# Designing a minibinder for a KANL3/Tex30 hydrolase-like protein

The target is a KANL3/Tex30 alpha/beta hydrolase-like domain-containing protein from Actinomycetota.

Target sequence: MREFAKQLQCETEQLVIGGRSMGGRMCTMAASDEIDPLKVLGVACIGYPLHPPKKPDQLRTAHFGNLHNPLLFISGARDEFGTPEELALAWKLLPNQPTVHMIEKGRHELRDADVQVALLVTQWLQNL

Starting binder: SREEAERIAKQLEVVMKYPNPDAQFIVAGGKVYLVEYDPDTNEILAYLIKNDLGLELVFVQDLN

Modelled complex:
Amino acid sequence: MREFAKQLQCETEQLVIGGRSMGGRMCTMAASDEIDPLKVLGVACIGYPLHPPKKPDQLRTAHFGNLHNPLLFISGARDEFGTPEELALAWKLLPNQPTVHMIEKGRHELRDADVQVALLVTQWLQNL
Amino acid sequence: SREEAERIAKQLEVVMKYPNPDAQFIVAGGKVYLVEYDPDTNEILAYLIKNDLGLELVFVQDLN
Repeated sequence: MREFAKQLQCETEQLVIGGRSMGGRMCTMAASDEIDPLKVLGVACIGYPLHPPKKPDQLRTAHFGNLHNPLLFISGARDEFGTPEELALAWKLLPNQPTVHMIEKGRHELRDADVQVALLVTQWLQNL
Repeated sequence: SREEAERIAKQLEVVMKYPNPDAQFIVAGGKVYLVEYDPDTNEILAYLIKNDLGLELVFVQDLN
């Protein structure tokens, strides 16, 4: 991710990054890195894996305080990696309010919502 | 533009349907790049772009 993103930045300065599940979490870590943050216009997370299933005390939020980019979170309300209530508490750690969409019947993979997710990300991109 | 937004949405749909549950993407210059890392080789940074001609595999080393 980081090496390819830097090559694209030589051709354009306007990058948005994102990913599904752990892929999205890694994007948030790259954008908030204390030593060499990847400079992006925004980060999109689809199904952010807030904690391992059944381990709600192991929160993956240590970097949230340094995550200043515009953020999009799209998550399933039935996601075992984090409930809407758990995510809402975690988002309070962010310096800026993210854009949020909860898919009512969505599970972690959001396979039944592929078109909906694509449209939501596109709409968010248009407002950056 | 509306046409650009529709193209981006179609390309993001490809990313969402891609089998890798941890797939990453980059949006740059009006294009969506699907980013895939091959853990077995640890040296291939490849991505797939869906366009009107189908899927195109682009290696990072080919950009240099």

All structures and outcomes here come from computer predictions, and real binding may differ.

## The first helix and the loop after it

What happens with phenylalanine in place of Glu13 and tyrosine in place of Met16, both on the binder's first helix?

Result: The pair is predicted to be very harmful, and the starting design stays. Glu13 originally rests on the target's Val115, while Met16 fits among the target's Arg20, Ile46, Asp114 and Val117. The edited binder cannot be placed reliably. Rigid rings may be too bulky here, but neither edit can be blamed individually.

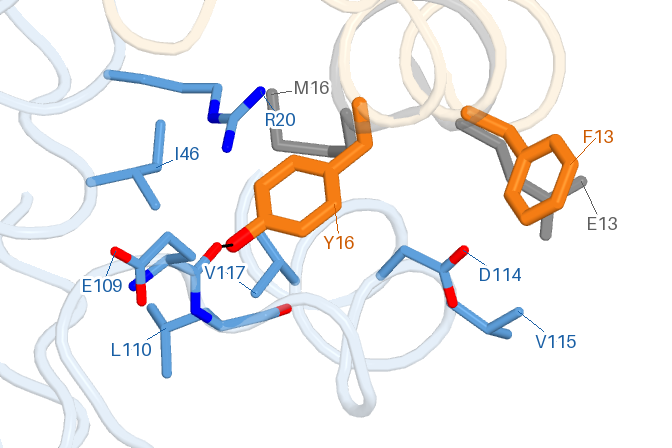
Phe13 and Tyr16 near the target's Arg20, Ile46, Asp114, Val115 and Val117, with old side chains gray, new ones orange and target residues blue. Each close-up shows one of several predicted models, with close polar atoms joined by dashes; some don't hold up in repeat predictions, and the text doesn't count them.

How does the binder fare with only arginine in place of Met16?

Result: It underperforms severely in silico and is dropped. Again no trustworthy binding arrangement emerges. Methionine is flexible and uncharged, which suits the target's Ile46 and Val117. Arginine probably brings an unwelcome positive charge close to the target's Arg20, despite the acidic Asp114 nearby.

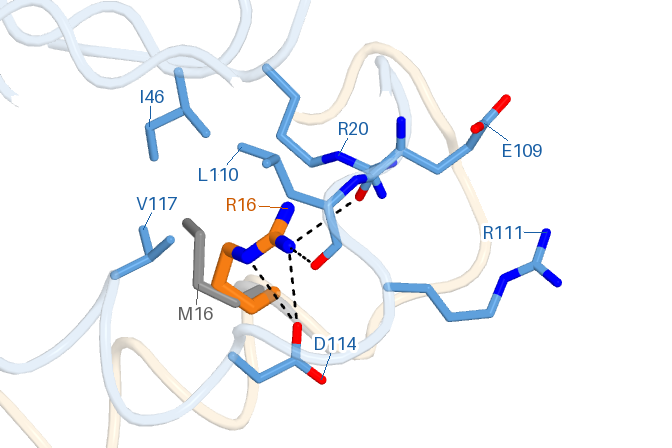
Arginine in place of Met16, with the target's Arg20, Ile46, Arg111, Asp114 and Val117.

What about alanine in place of Pro19, in the binder's loop just past this helix?

Result: The edit is predicted to be harmful and is not kept. Pro19's backbone hydrogen-bonds to the target's Arg111, whereas alanine only grazes the target's Arg20. The binder's Tyr18 also loses its bond to Arg111, and Met16 and Lys17 lose their packing on the target's Ile46 and Asp114, respectively. Proline's rigidity may hold this whole stretch in position.

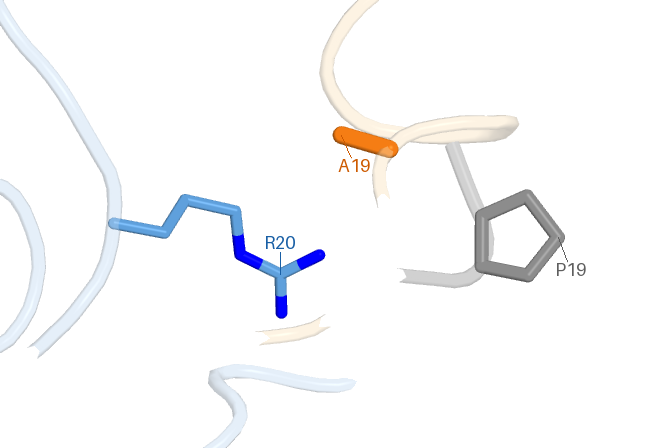
Alanine in place of Pro19 by the target's Arg20, with the old binder overlaid on the new pose.

What follows from leucine in place of the binder's Met16, together with serine in place of Asn20 in its loop?

Result: This design underperforms in silico, so the start remains the best design so far. Leucine keeps much of methionine's packing and adds the target's Ala118, but loses the target's Ile46 and the backbone bond to Arg111. Serine, like asparagine, just brushes the target's Arg20. Leucine's shorter reach may be the cost, though this step cannot separate the edits.

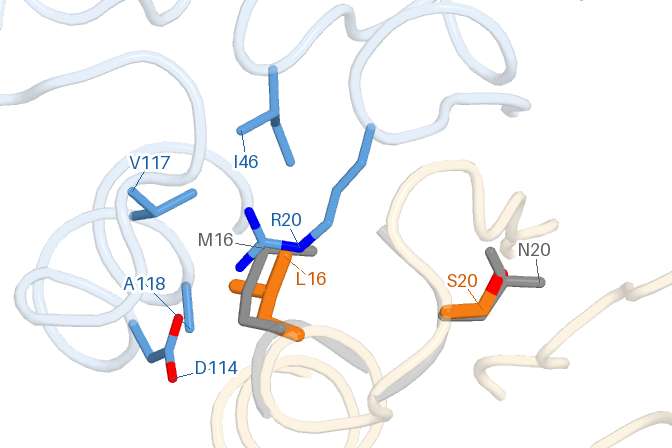
Leu16 and Ser20 with the target's Arg20, Ile46, Asp114, Val117 and Ala118.

## The sheet and the helix beside it

What does arginine in place of Ile44 do on the binder's third strand?

Result: The edit is predicted to be helpful and becomes part of the best design so far. Isoleucine has no lasting contact with the target, but arginine reaches Phe4 on the target's N-terminal helix. The binder's Ala46 also meets Phe4, while its Tyr47 lets go. Arginine's long carbon chain can lie against a ring with its charged tip in water, which may explain the gain.

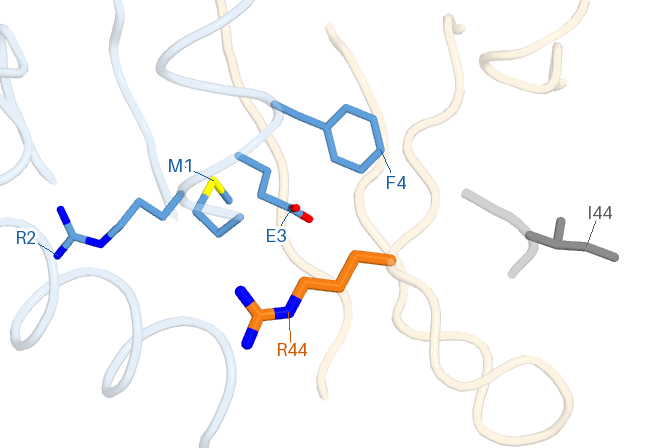
Arginine in place of Ile44 near the target's Met1, Arg2, Glu3 and Phe4, with the old binder overlaid on the new pose.

Does serine in place of Ala9, on the binder's first helix, matter?

Result: The swap is predicted to be harmless but no help, and alanine stays. Either small side chain sits against Thr122 on the target's C-terminal helix, and serine's hydroxyl finds no hydrogen-bond partner on the target.

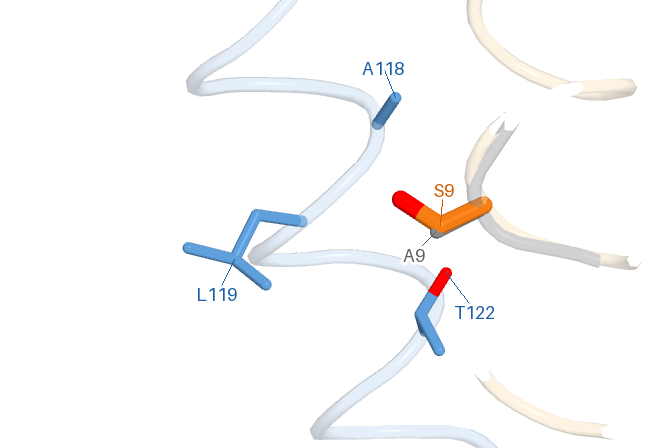
Serine in place of Ala9, facing the target's Ala118, Leu119 and Thr122.

How does leucine in place of Val27 work on the binder's first strand?

Result: In silico it performs about as well as the best design so far, and is not adopted. Both residues pair backbone to backbone with the target's Val16 and touch its Leu125. Leucine adds packing on Val16, while elsewhere some contacts form and the binder's Ala46 leaves the target's Phe4. The strand pairing seems to matter more than the exact hydrophobic side chain.

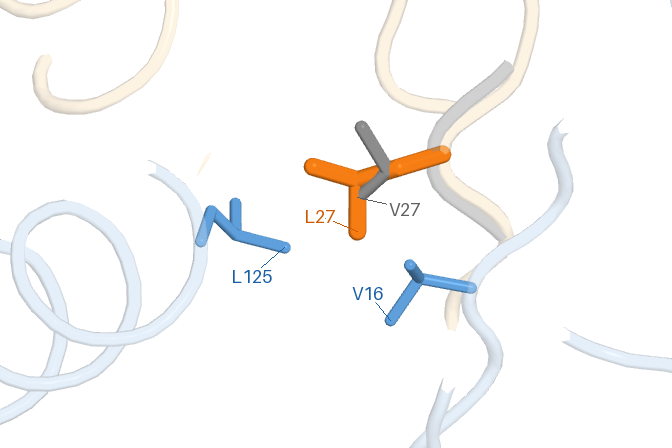
Leucine in place of Val27, with the target's Val16 and Leu125.

And proline in place of Ala28, next along that binder strand?

Result: Proline underperforms in silico and is discarded. It keeps alanine's contact with the target's Leu15 and adds Leu8, although the binder's Ala46 loses the target's Phe4. Proline lacks a backbone NH and often distorts strands, which may outweigh the added packing.

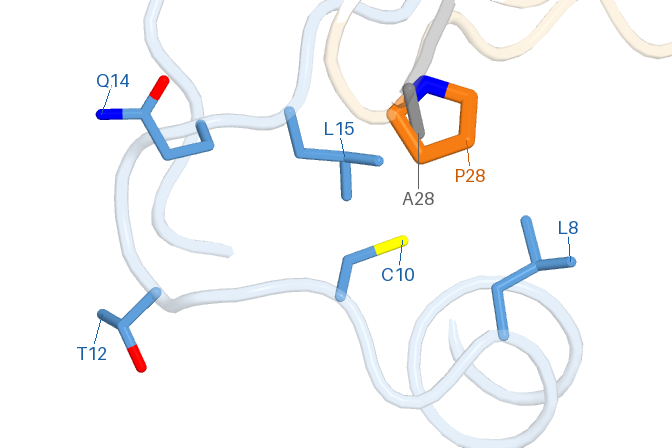
Proline in place of Ala28, near the target's Leu8, Cys10, Thr12, Gln14 and Leu15.

What comes of arginine in place of Lys17 on the binder's first helix, plus leucine in place of Val60 on its fourth strand?

Result: The pair outperforms the best design so far in silico, and both edits join Arg44. Arginine preserves the positive charge near the target's Asp114, though it touches that residue more lightly than lysine does. Leucine, like valine, lies against the target's Phe4. The binder's Asn20 gains a backbone hydrogen bond to the target's Arg20, and its Ala5 loses the target's Gln126. The new bond may contribute, but neither edit can be credited alone.

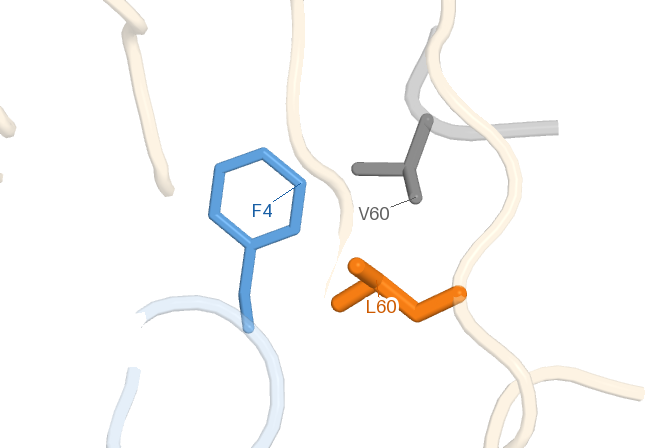
Leucine in place of Val60 beside the target's Phe4, with the old binder overlaid on the new pose.

What is the effect of isoleucine in place of Ala46, on the binder's third strand?

Result: The prediction is that it is very helpful, and it is carried forward. Alanine offers the target's Phe4 only a methyl group. Isoleucine offers a larger hydrophobic surface, and the binder's Phe59 now meets the ring too, although its Ile26 loses the target's Ala5, Leu8 and Ile17. A snugger seat for Phe4, along with isoleucine's preference for strands, is a likely explanation.

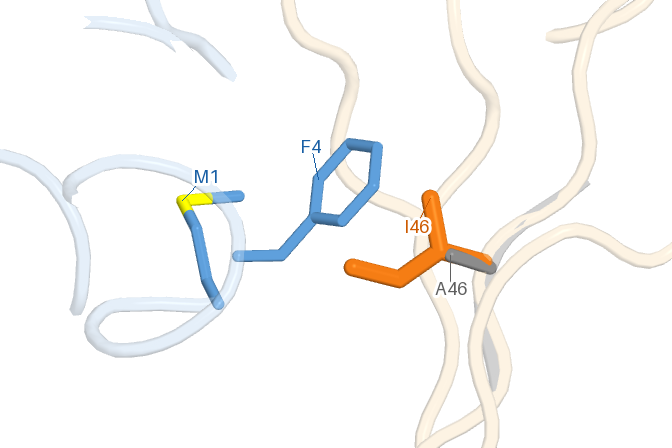
Isoleucine in place of Ala46, with the target's Met1 and Phe4.

Back on the binder's first helix, what does histidine in place of Ala9 bring?

Result: It is predicted to be neutral, so alanine remains. Histidine keeps the contact with the target's Thr122, extends to Ala118 and Leu119, and hydrogen-bonds to the backbone of Val115 and Leu119. These additions bring no evident gain, perhaps because the polar ring must give up bonds to water to make them.

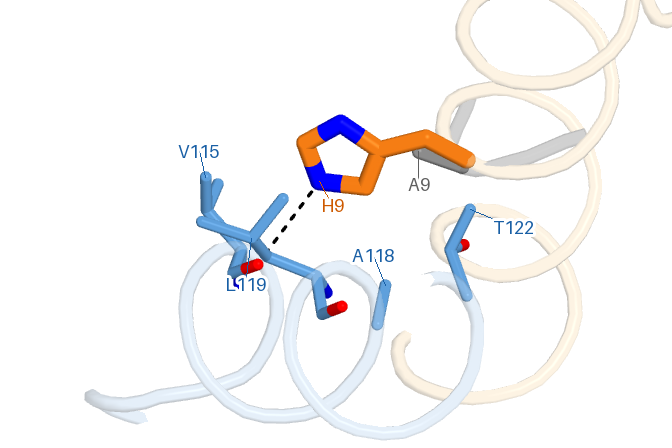
Histidine in place of Ala9, with the target's Val115, Ala118, Leu119 and Thr122.

## The loop, the pairing strand and their neighbors

How does the design respond to tyrosine in place of Pro21 in the binder's loop and methionine in place of Tyr33 on its second strand?

Result: It underperforms by a wide margin in silico, and neither edit is kept. Pro21 only skims the target's Arg20 and Ser21, whereas tyrosine presses against Arg20 and Glu109. Methionine retains Tyr33's contact with the target's Phe4 but not Leu8. Meanwhile the backbones of the binder's Val15, Tyr18 and Asn20 lose their hydrogen bonds to the target's Arg20. A disturbed loop is a plausible cause, though either edit could be responsible.

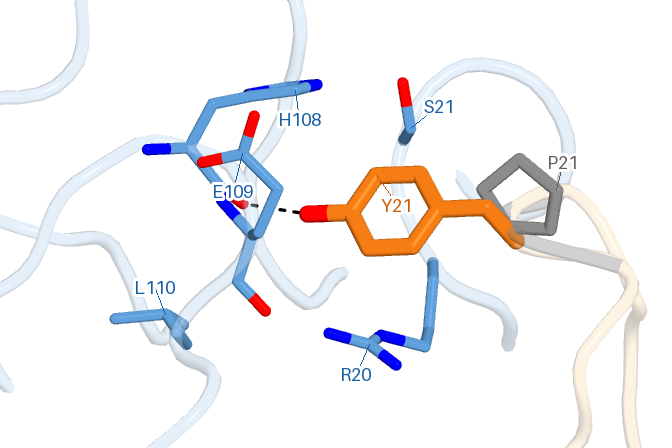
Tyrosine in place of Pro21, near the target's Arg20, Ser21, His108, Glu109 and Leu110.

What about tyrosine in place of Phe25, on the binder's first strand?

Result: This edit is predicted to be highly harmful and is rejected. Tyrosine still pairs with the backbone of the target's Gly18 and covers Gly18 and Gly19, but loses Val121. The binder's Val15 and Asn20 also lose their bonds to the target's Arg20. The added hydroxyl may be too long or too polar for this hydrophobic site, shifting the neighboring helix and loop.

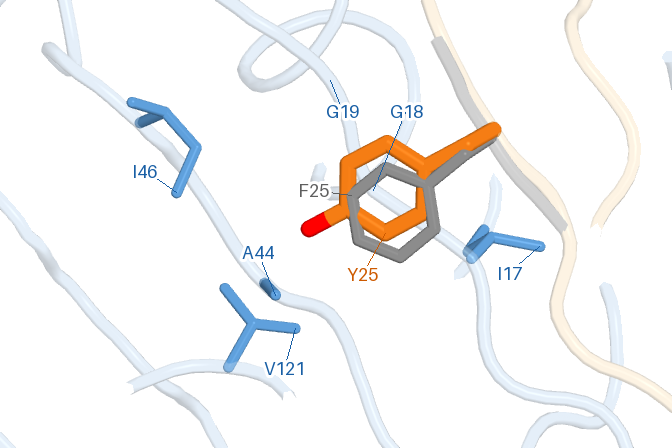
Tyrosine in place of Phe25, among the target's Ile17, Gly18, Gly19, Ala44, Ile46 and Val121.

What changes with proline in place of Ala23, where the binder's loop approaches that strand?

Result: The design underperforms in silico, and Ala23 stays. Proline keeps alanine's backbone pairing with the target's Arg20 and adds packing against it, but the binder's Val15, Tyr18 and Asn20 no longer bond to that arginine. The ring may nudge Arg20 away from those partners.

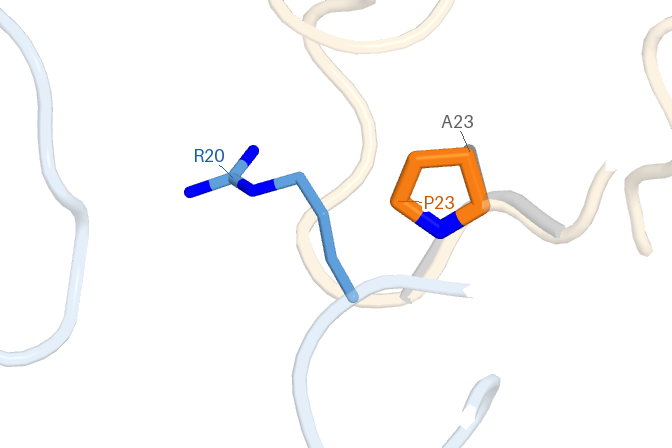
Proline in place of Ala23, beside the target's Arg20.

What does serine in place of Ala9 do on the first helix of a binder that now carries Arg17, Arg44, Ile46 and Leu60?

Result: Once more it is predicted to be harmless, without benefit, and is left out. Serine simply takes over alanine's contact with the target's Thr122. With histidine also tolerated, this position appears permissive.

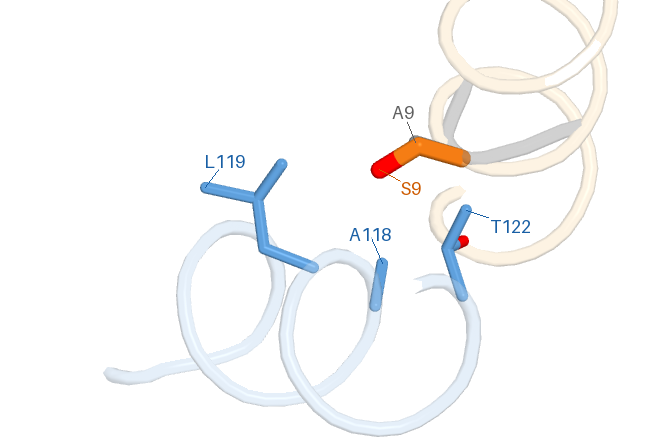
Serine in place of Ala9, with the target's Ala118, Leu119 and Thr122.

How does isoleucine in place of the binder's Phe25 compare?

Result: It roughly matches the best design so far in silico, and phenylalanine is retained. Isoleucine preserves the backbone pairing and packing with the target's Gly18 but gives up Gly19 and Val121, while the binder's Ala9 gains a backbone bond to the target's Thr122. Since tyrosine also loses Val121, that loss alone is unlikely to explain its poor showing. Its polarity or length is the better suspect.

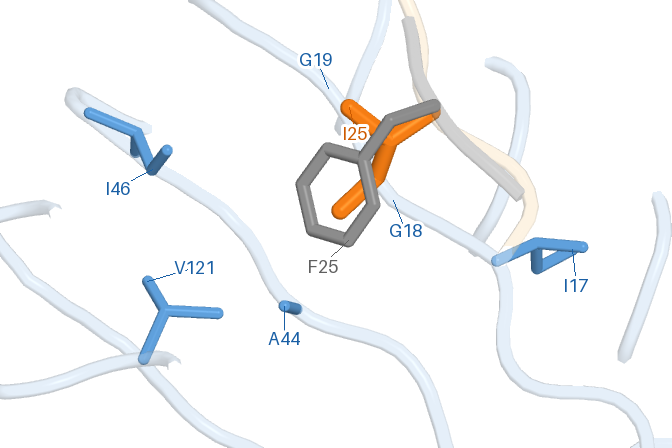
Isoleucine in place of Phe25, among the target's Ile17, Gly18, Gly19, Ala44, Ile46 and Val121.

## The whole interface

The best design overall carries Arg17, Arg44, Ile46 and Leu60. It far outperforms the start in silico, with a confidently predicted interface.

Final binder: SREEAERIAKQLEVVMRYPNPDAQFIVAGGKVYLVEYDPDTNERLIYLIKNDLGLELVFLQDLN

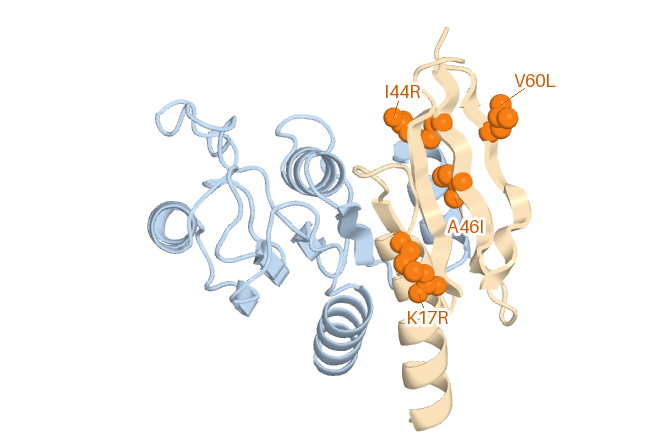
The final complex, with the target pale blue, the binder pale orange and side chains that differ from the start as orange spheres.

The predictions favor a binder that extends the target's sheet, with Ala23, Phe25 and Val27 pairing to the backbone of the target's Arg20, Gly18 and Val16. Binder position 25 suits a nonpolar side chain, phenylalanine or isoleucine, and position 27 accepts valine or leucine.

On one side, the target's Phe4 favors hydrophobic cover, particularly isoleucine at binder position 46, supported by Ile26, Tyr33, Val58 and Phe59. A long arginine at position 44 is also favored, and ends up against the target's Met1. On the other side, the predictions favor flexible, uncharged Met16 against the target's Ile46 and Val117, with Pro19 retained and the backbones of binder residues 15, 16, 18 and 20 bonding to the target's Arg20. Binder position 9 allows some freedom.

The predictions argue against arginine at binder position 16, tyrosine at 25, new prolines at 23 or 28, and added packing that comes at the expense of the backbone bonds around the target's Arg20.